Biochemist: The feature that stands out on this face of acylphosphatase is a tryptophan exposed on a helix, with a glutamine beside it. The starting binder is a nanobody, and both chains are numbered sequentially from their first residue.
Target, acylphosphatase: MREMAAIVRGRVQGVWFRGWTRETARAIGATGWVRNLPDGTVEILAHGTDAQLDQLEAALWQGPPLARVTAIESRRADTDAPLPDFSVRR
Starting nanobody: DVQLVESGGGLVQAGGSLRLSCAASGFTFSDYYMYWGRQAPGKGREWVSGISQDGVRIAYASSVKGRFTISRDNAKNTLYLQMNNLKPEDTALYYCVKLLLKPGQIPRPGANLLYWGQGTQVTVSS

Folding the sequences together gives this model.
């Protein structure tokens, strides 16, 4: 299992980005969480196979219709303790 | 049926250039984000570059930034990758990749969201 940590920049708050990310990740079968940060970005921690994380990262670049993603910074590492579900966090 | 047909690969010396093409059919090309991915021998697939529907938003993997240029021609349903200053570590099978999501779509559980073409081989000799 792999862990992806990502910061998404752009017009990504107030546009349903977190809810859309949760539903998309759940459909892919990835687990983790998504939250808004005070600087206007969205932070994501995701667990899954490389194939699942590839799908999620590609989807994040597109985003929901009102979002405008301008950058994603992401890193991956191995994990042996994946989270059990995907949630929106505060 | 969705088809992605890559071409333009080959054998090239280090420092050389190649231009890859991907002919797309079976869908409205201009509605979708498109990507190039690659797989080196004995390694997993990795994302190389992506481009938005209108070509305005472009991203590159750090290993290729400044050397590779992604572009698209929506009138010809074609995705391109210009590869300059090629290095032996660029040797891989290169895939054209479509994201199978329309704007705003939530995928069905268990759906594969990425359609990968068959690939075109790039081999860079030292």
């Amino acid at each position: 299992m792999r862990e992806m940590a990502a910061i998404v920049r752009g017009r990504v708050q107030g546009v349903w980005f977190r809810g859309w990310t949760r539903e998309t990740a759940r459909a892919i079968g990835a687990t983790g969480w998504v939250r808004n940060l005070p600087d206007g970005t969205v932070e994501i921690l995701a667990h899954g196979t490389d194939a699942q994380l590839d799908q999620l990262e590609a989807a994040l670049w597109q985003g929901p219709p009102l979002a405008r993603v301008t950058a994603i910074e992401s890193r991956r590492a191995d994990t042996d303790a994946p989270l059990p579900d995907f949630s929106v966090r505060r | 049926d969705v088809q992605l047909v890559e071409s333009g690969g080959g054998l090239v010396q280090a420092g050389g250039s190649l231009r890859l093409s991907c002919a797309a059919s079976g869908f409205t090309f201009s509605d979708y984000y498109m990507y190039w991915g690659r797989q080196a021998p004995g390694k997993g697939r990795e994302w190389v570059s992506g481009i938005s529907q209108d070509g305005v938003r472009i991203a590159y993997a750090s290993s290729v930034k400044g050397r590779f240029t992604i572009s698209r021609d929506n009138a010809k349903n074609t995705l391109y990758l210009q590869m300059n200053n090629l290095k032996p570590e660029d040797t891989a099978l290169y895939y054209c990749v479509k994201l199978l999501l329309k704007p705003g779509q939530i995928p069905r559980p268990g759906a594969n969201l990425l359609y990968w073409g068959q690939g075109t081989q790039v081999t860079v000799s030292s």
How does the nanobody meet that tryptophan?

Structural biologist: The tryptophan is the target's W61, and the binder's W47 and A59 both pack on it. Nearby, the binder's Y33 packs on the target's Q62, and Y35 sits on A58. The long CDR3 runs from W20 and E23 across to D54 and Q55. The structures are computed, and so is every verdict on whether a change raises, lowers or preserves binding; none of this is measured.

Biochemist: I106→Y, in CDR3. Keep or toss, binding-wise?

Structural biologist: Either; predicted binding is about the same, and the template stays as it is. I106 packs on the target's E23, and Y106 covers both E23 and W20. The larger aromatic ring gains a neighbor, but that contact seems to add little.

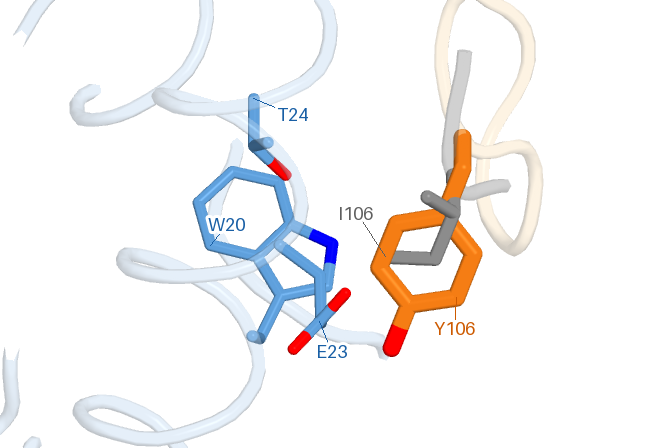
I106→Y near the target's W20, E23 and T24, with the old side chain in gray, the new one in orange and the target's residues in blue. Throughout, dashed lines are the polar contacts of just the one model drawn; only those that persist from model to model count as bonds in the text.

Biochemist: Rate Y33→F, in CDR1: helps, hurts, or neutral?

Structural biologist: Helps, by prediction, so F33 enters the template. The ring still packs on the target's Q62, and the binder's P103 now packs there too. The hydroxyl of Y33 has no recorded partner in the starting design, so losing it may simply spare the cost of burying a polar group.

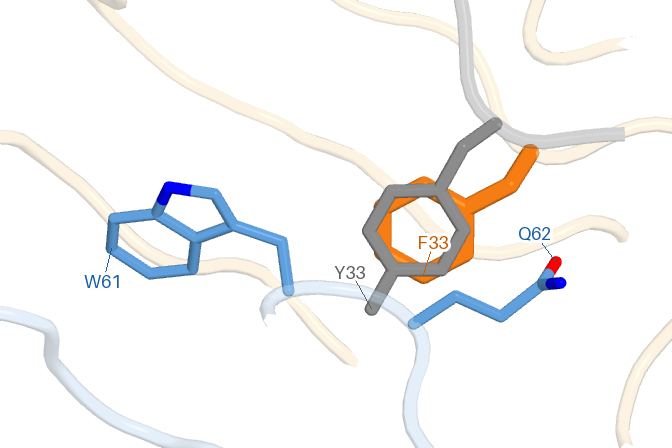
Y33→F beside the target's W61 and Q62.

Biochemist: Weaker or stronger: the binder with P103→I + G110→A + L113→N, all in CDR3?

Structural biologist: Neither; the variant is expected to bind about as well as the template, which stays unchanged. I103 trades packing on the target's Q62 for a backbone H-bond to it and packing on P65. A110 loses a backbone-to-backbone H-bond with A27. N113 gives up L113's packing on I28 and Q55 and its backbone H-bond, leaving a side-chain H-bond to Q55. Elsewhere, the binder's Y60 and S62 gain backbone H-bonds with the target's I72. Gains and losses may offset, but the trio can't be split into shares.

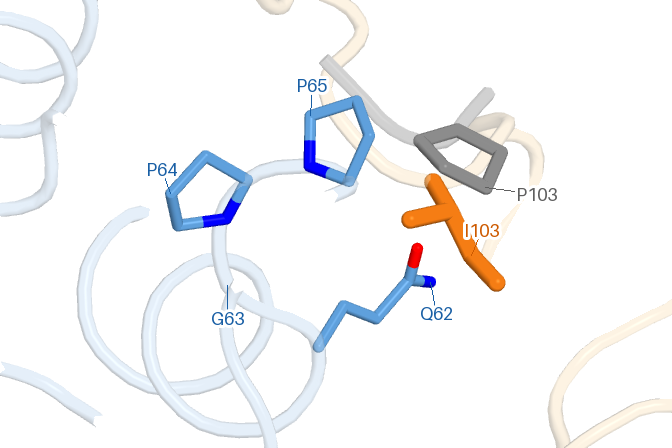
P103→I near the target's Q62, G63, P64 and P65.

Biochemist: What does F33→H + A59→L + A111→L do to the strength of the complex? These fall in CDR1, CDR2 and CDR3.

Structural biologist: It strengthens it, according to the predictions, and all three edits join the template. H33 keeps the packing on the target's Q62 and adds an H-bond to it. A59 touches W61 and T70, while L59 spreads over W61, V69, T70 and A71. L111 barely reaches Q55, much as A111 does. The larger greasy surface at 59 is a plausible contributor, though this variant alone can't prove it.

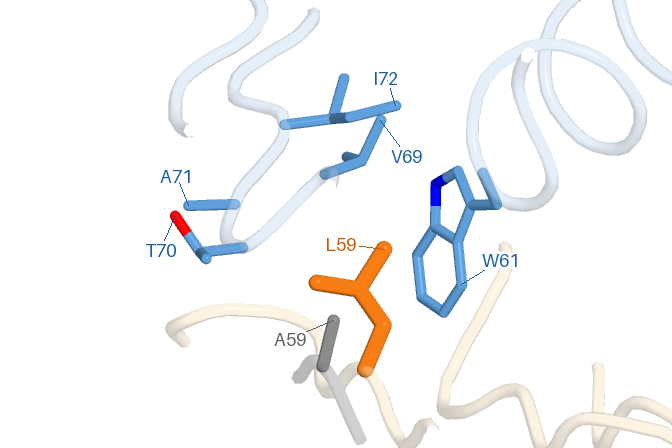
A59→L near the target's W61, V69, T70, A71 and I72.

Biochemist: Classify the effect of H33→Y + L59→A + L100→S on interface affinity: enhancing, neutral, or detrimental?

Structural biologist: Detrimental, by prediction; the template keeps H33, L59 and L100. Y33 still packs on the target's Q62 but lacks the H-bond that H33 makes. A59 retains only W61, losing V69, T70 and A71. Position 100 has no steady target contact with either residue. The lost contacts at 33 and 59 fit the result, but their shares remain unknown.

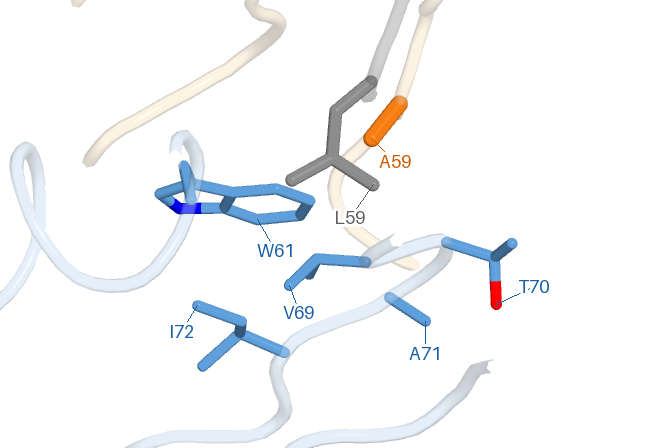
L59→A near the target's W61, V69, T70, A71 and I72.

Biochemist: Is it correct to say that the Y35→F + I106→V + L114→I variant outperforms the running best in binding the target?

Structural biologist: Incorrect; it is predicted to be far worse, and the template stands. Y35 packs on the target's A58 and W61 and H-bonds to the backbone of A58; F35 keeps only W61. The smaller V106 makes just faint contact where I106 packs on W20 and E23. I114 holds the same neighbors as L114, D54 and Q55. Lost packing at 35 and 106 may matter, but the edits came together.

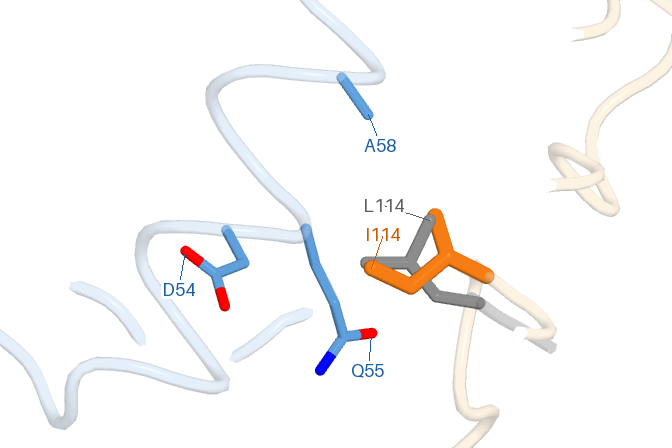
L114→I near the target's D54, Q55 and A58.

Biochemist: L59→A, this time by itself. Keep or toss?

Structural biologist: Toss; predicted binding worsens greatly, and L59 stays. A59 packs on the target's W61 and T70 but no longer reaches V69 or A71. With nothing else changed, the loss belongs to this edit, most likely because alanine is too small to cover the greasy patch.

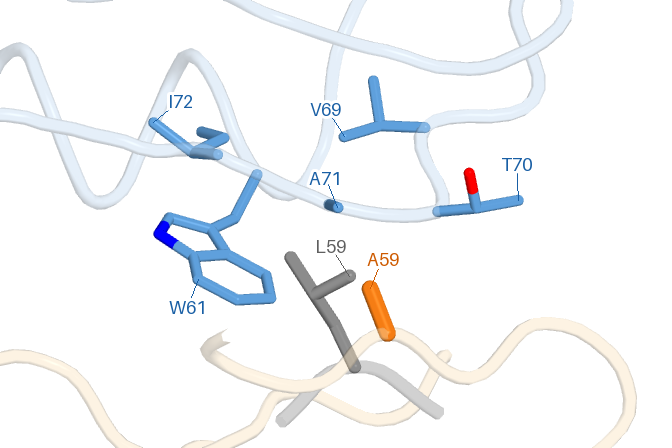
L59→A, as a single edit, near the target's W61, V69, T70, A71 and I72.

Biochemist: Rate I106→P: helps, hurts, or neutral?

Structural biologist: Hurts, by prediction, so I106 remains in the template. I106 packs on the target's W20 and E23, whereas P106 has no steady contact with the target. The missing packing is the likely reason.

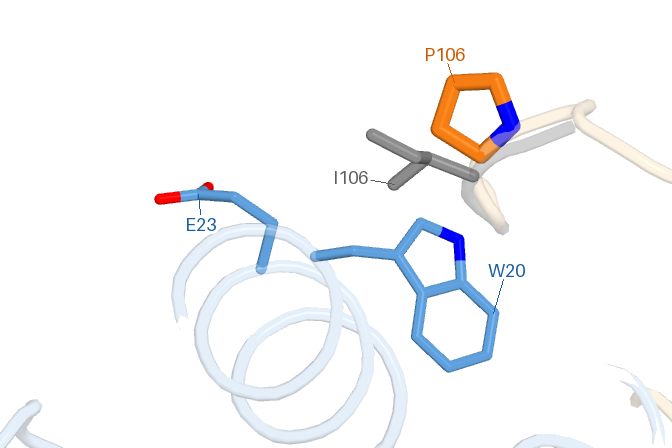
I106→P near the target's W20 and E23.

Biochemist: Weaker or stronger: the binder with P103→G, in the middle of CDR3?

Structural biologist: Stronger, by prediction, and G103 enters the template. P103 only grazes the target's Q62 here, while G103 makes a backbone H-bond to it. The binder's neighboring G104 adds backbone H-bonds to W20 and Q62. Removing the bulky proline ring may let this stretch of backbone settle closer to its partners.

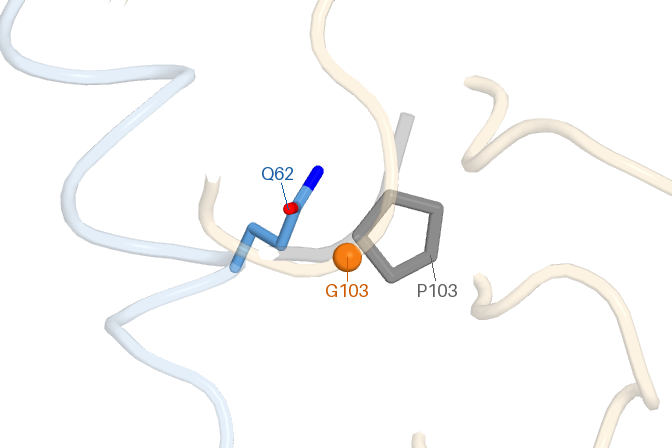
P103→G beside the target's Q62.

Biochemist: What does Y35→L, in CDR1, do to the strength of the complex?

Structural biologist: It strengthens it in the predictions, so L35 is carried forward. Y35's side-chain H-bond to the backbone of the target's A58 disappears, yet L35 still packs on both A58 and W61. A plausible reading is that a fully greasy side chain suits this spot, provided it keeps both neighbors.

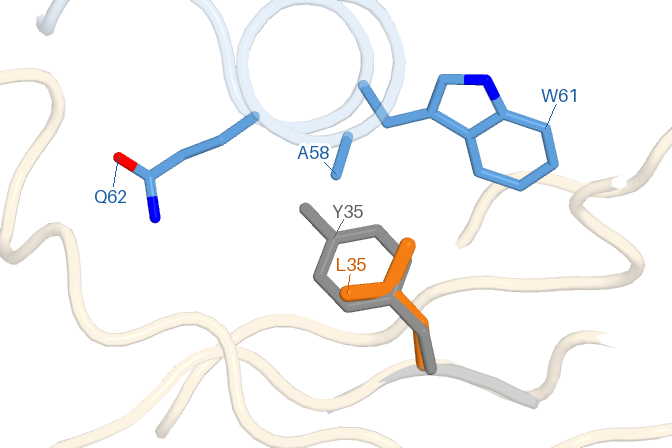
Y35→L near the target's A58, W61 and Q62.

Biochemist: Classify the effect of L59→R on interface affinity: enhancing, neutral, or detrimental?

Structural biologist: Strongly detrimental, as modelled; L59 stays. R59's side chain H-bonds to the backbone of the target's W61 and V69 and still packs on W61, but the packing on T70 and A71 is gone. Placing a positive charge on a largely greasy patch probably costs more than those H-bonds return.

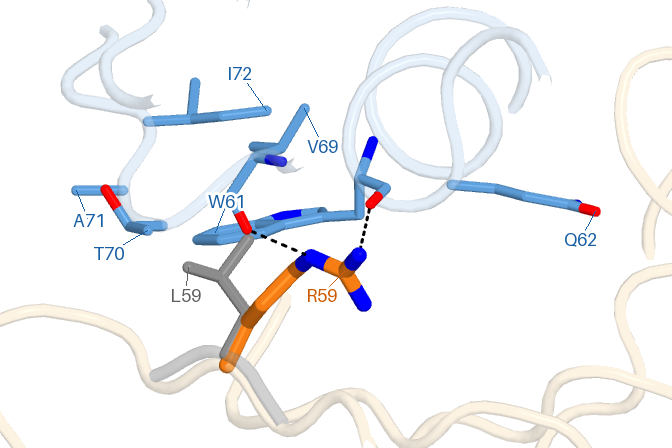
L59→R near the target's W61, Q62, V69, T70, A71 and I72.

Biochemist: Is it correct to say that the H33→T + G50→F + G103→Q variant outperforms the running best? The edits lie in CDR1, CDR2 and CDR3.

Structural biologist: Incorrect; predicted performance is on par, and the template doesn't change. T33 swaps packing on the target's Q62 for an H-bond to it. F50 packs on W61 and Q62, where G50 has only a faint touch on W61. Q103 packs on Q62, P64 and P65 and H-bonds to the backbone of P64. The binder's R45 also forms a salt bridge with D54. Against that, L35 and L99 lose their packing on A58, and G104 loses its H-bond to W20. The new contacts may only make up for the lost ones.

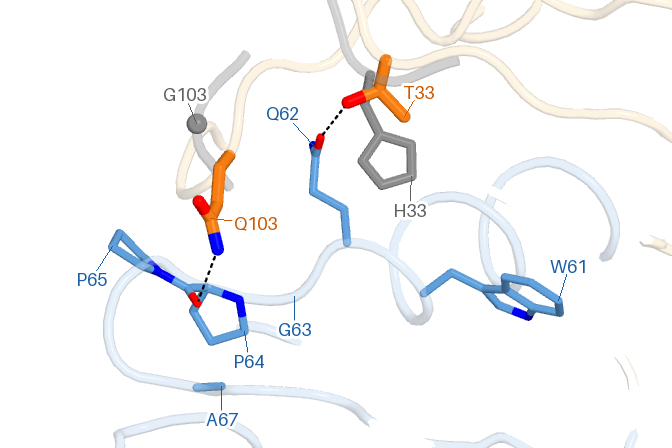
H33→T and G103→Q near the target's W61, Q62, G63, P64, P65 and A67.

Biochemist: L101→P, in CDR3. Keep or toss?

Structural biologist: Toss; predicted binding drops sharply, and L101 stays. P101 keeps the backbone H-bond to the target's Q62. The binder's G104 loses its own H-bond to Q62, and L114 packs on A58 instead of D54. These shifts look too small to explain so large a drop; a rigid proline may disturb the loop, but the contacts don't show that.

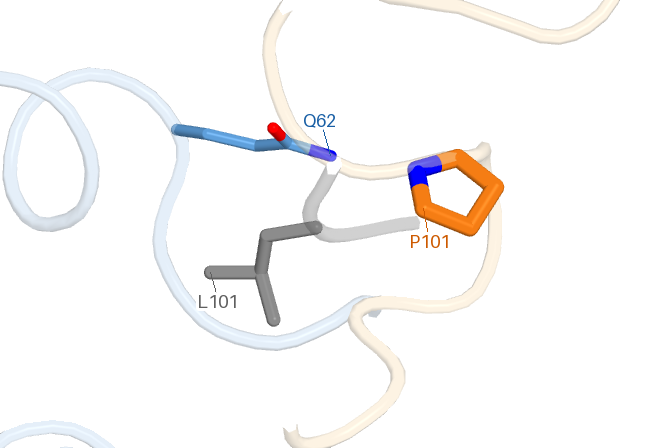
L101→P near the target's Q62, with the old binder laid onto the new pose.

Biochemist: Rate L113→N, now as a single edit: helps, hurts, or neutral?

Structural biologist: Hurts badly, by prediction, so L113 remains. L113 packs on the target's I28 and Q55 and makes a backbone H-bond to Q55. For N113 the predictions give no trustworthy placement, so there are no new contacts to compare. Polar asparagine is probably a poor stand-in for leucine's greasy packing, although N113 came out level earlier alongside two other edits, so its cost may depend on the surroundings.

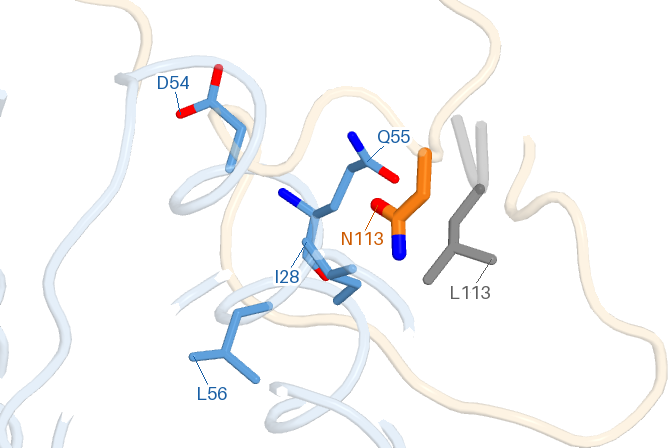
L113→N near the target's I28, D54, Q55 and L56, with the variant laid onto the earlier design's pose.

Biochemist: Weaker or stronger: the binder with H33→Y + L101→T + G103→P?

Structural biologist: Stronger, by prediction, and all three edits enter the template. Y33 now packs on the target's W61 and Q62, and its side chain H-bonds to the backbone of W61. T101 keeps the backbone H-bond to Q62. P103 packs on Q62 and P65, and the binder's Q53 gains an H-bond to Q62, while G104 loses its backbone H-bonds to W20 and Q62. Y33 offers both a ring and a hydroxyl with a partner, which may help, but the credit can't be divided.

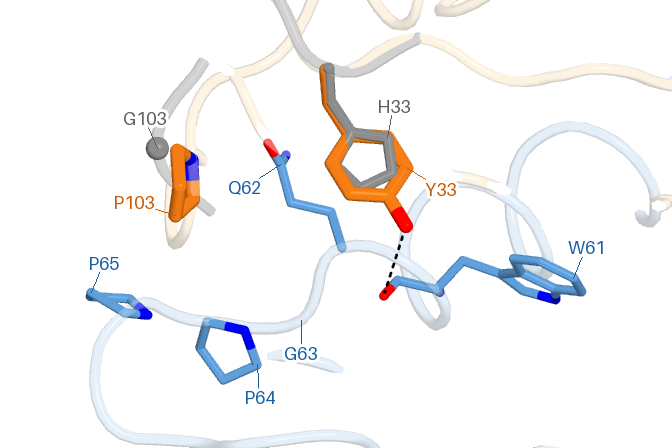
H33→Y and G103→P near the target's W61, Q62, G63, P64 and P65.

Biochemist: What does L114→P, near the end of CDR3, do to the strength of the complex?

Structural biologist: It weakens it greatly, by prediction, and L114 stays. P114 packs on the target's Q55 and A58 instead of D54 and Q55, and the whole binder shifts. G104 and K102 pick up backbone H-bonds, but Y33 loses its H-bond to the backbone of W61, W47 its H-bond to the backbone of D54, and Q53 its H-bond to Q62. Losing those anchors is a likely part of the cost.

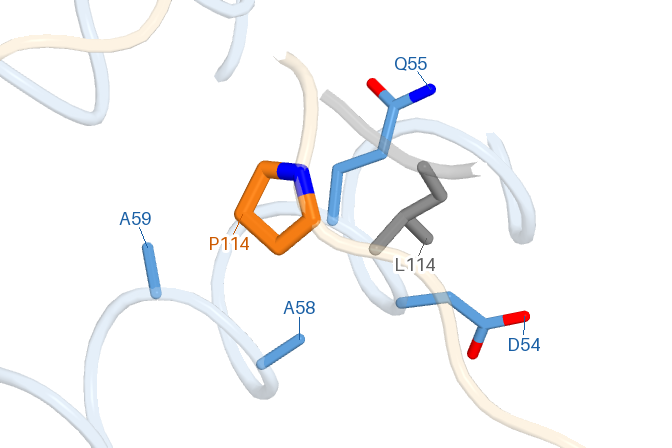
L114→P near the target's D54, Q55, A58 and A59.

Biochemist: Which design ends up as the overall best, and how does it differ from the start?

Structural biologist: It is the template carrying H33→Y + L101→T + G103→P. Positions 33 and 103 are back to their starting residues, so the net changes are Y35→L, A59→L, L101→T and A111→L. It is predicted to bind far better than the start, with a confidently modelled interface.
Final nanobody: DVQLVESGGGLVQAGGSLRLSCAASGFTFSDYYMLWGRQAPGKGREWVSGISQDGVRILYASSVKGRFTISRDNAKNTLYLQMNNLKPEDTALYYCVKLLTKPGQIPRPGLNLLYWGQGTQVTVSS

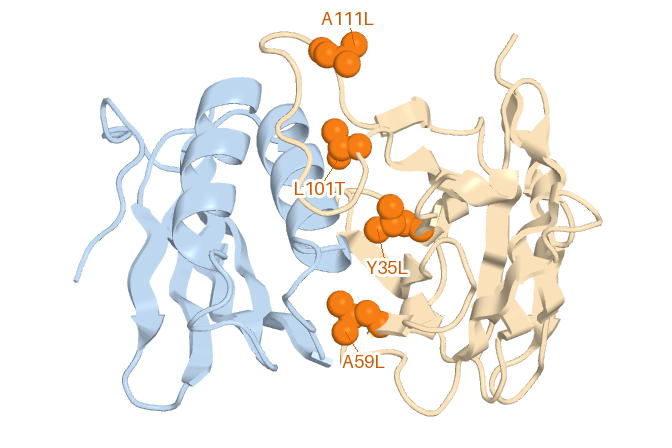
The whole final complex, with the target in pale blue, the binder in pale orange and the side chains that differ from the start as orange spheres.

Biochemist: So what does this target want from a binder?

Structural biologist: The predictions favor greasy side chains around the target's W61. Position 59 gives the clearest lesson: leucine covers W61, T70 and A71, while alanine is too small and arginine brings an unwelcome charge. At 35, leucine does well while packing on A58 and W61.

In CDR3, leucine is favored at 113, against I28 and Q55, and at 114, against D54 and Q55. Asparagine at 113 fares badly alone, though not in combination. Position 106 needs a side chain that packs by W20 and E23; isoleucine and tyrosine rank alike, and proline falls short.

Around Q62, the answers depend more on context. Position 33 accepts several residues, and tyrosine looks most useful when its hydroxyl finds a partner. Position 103 works as glycine or proline in different settings. Position 101 offers a backbone H-bond, and its side chain can be leucine or threonine.

The main things to avoid are proline at 101, 106 or 114, and small or charged residues at 59. A longer list of contacts is no guarantee either: arginine at 59 gains H-bonds and is still predicted to bind far worse.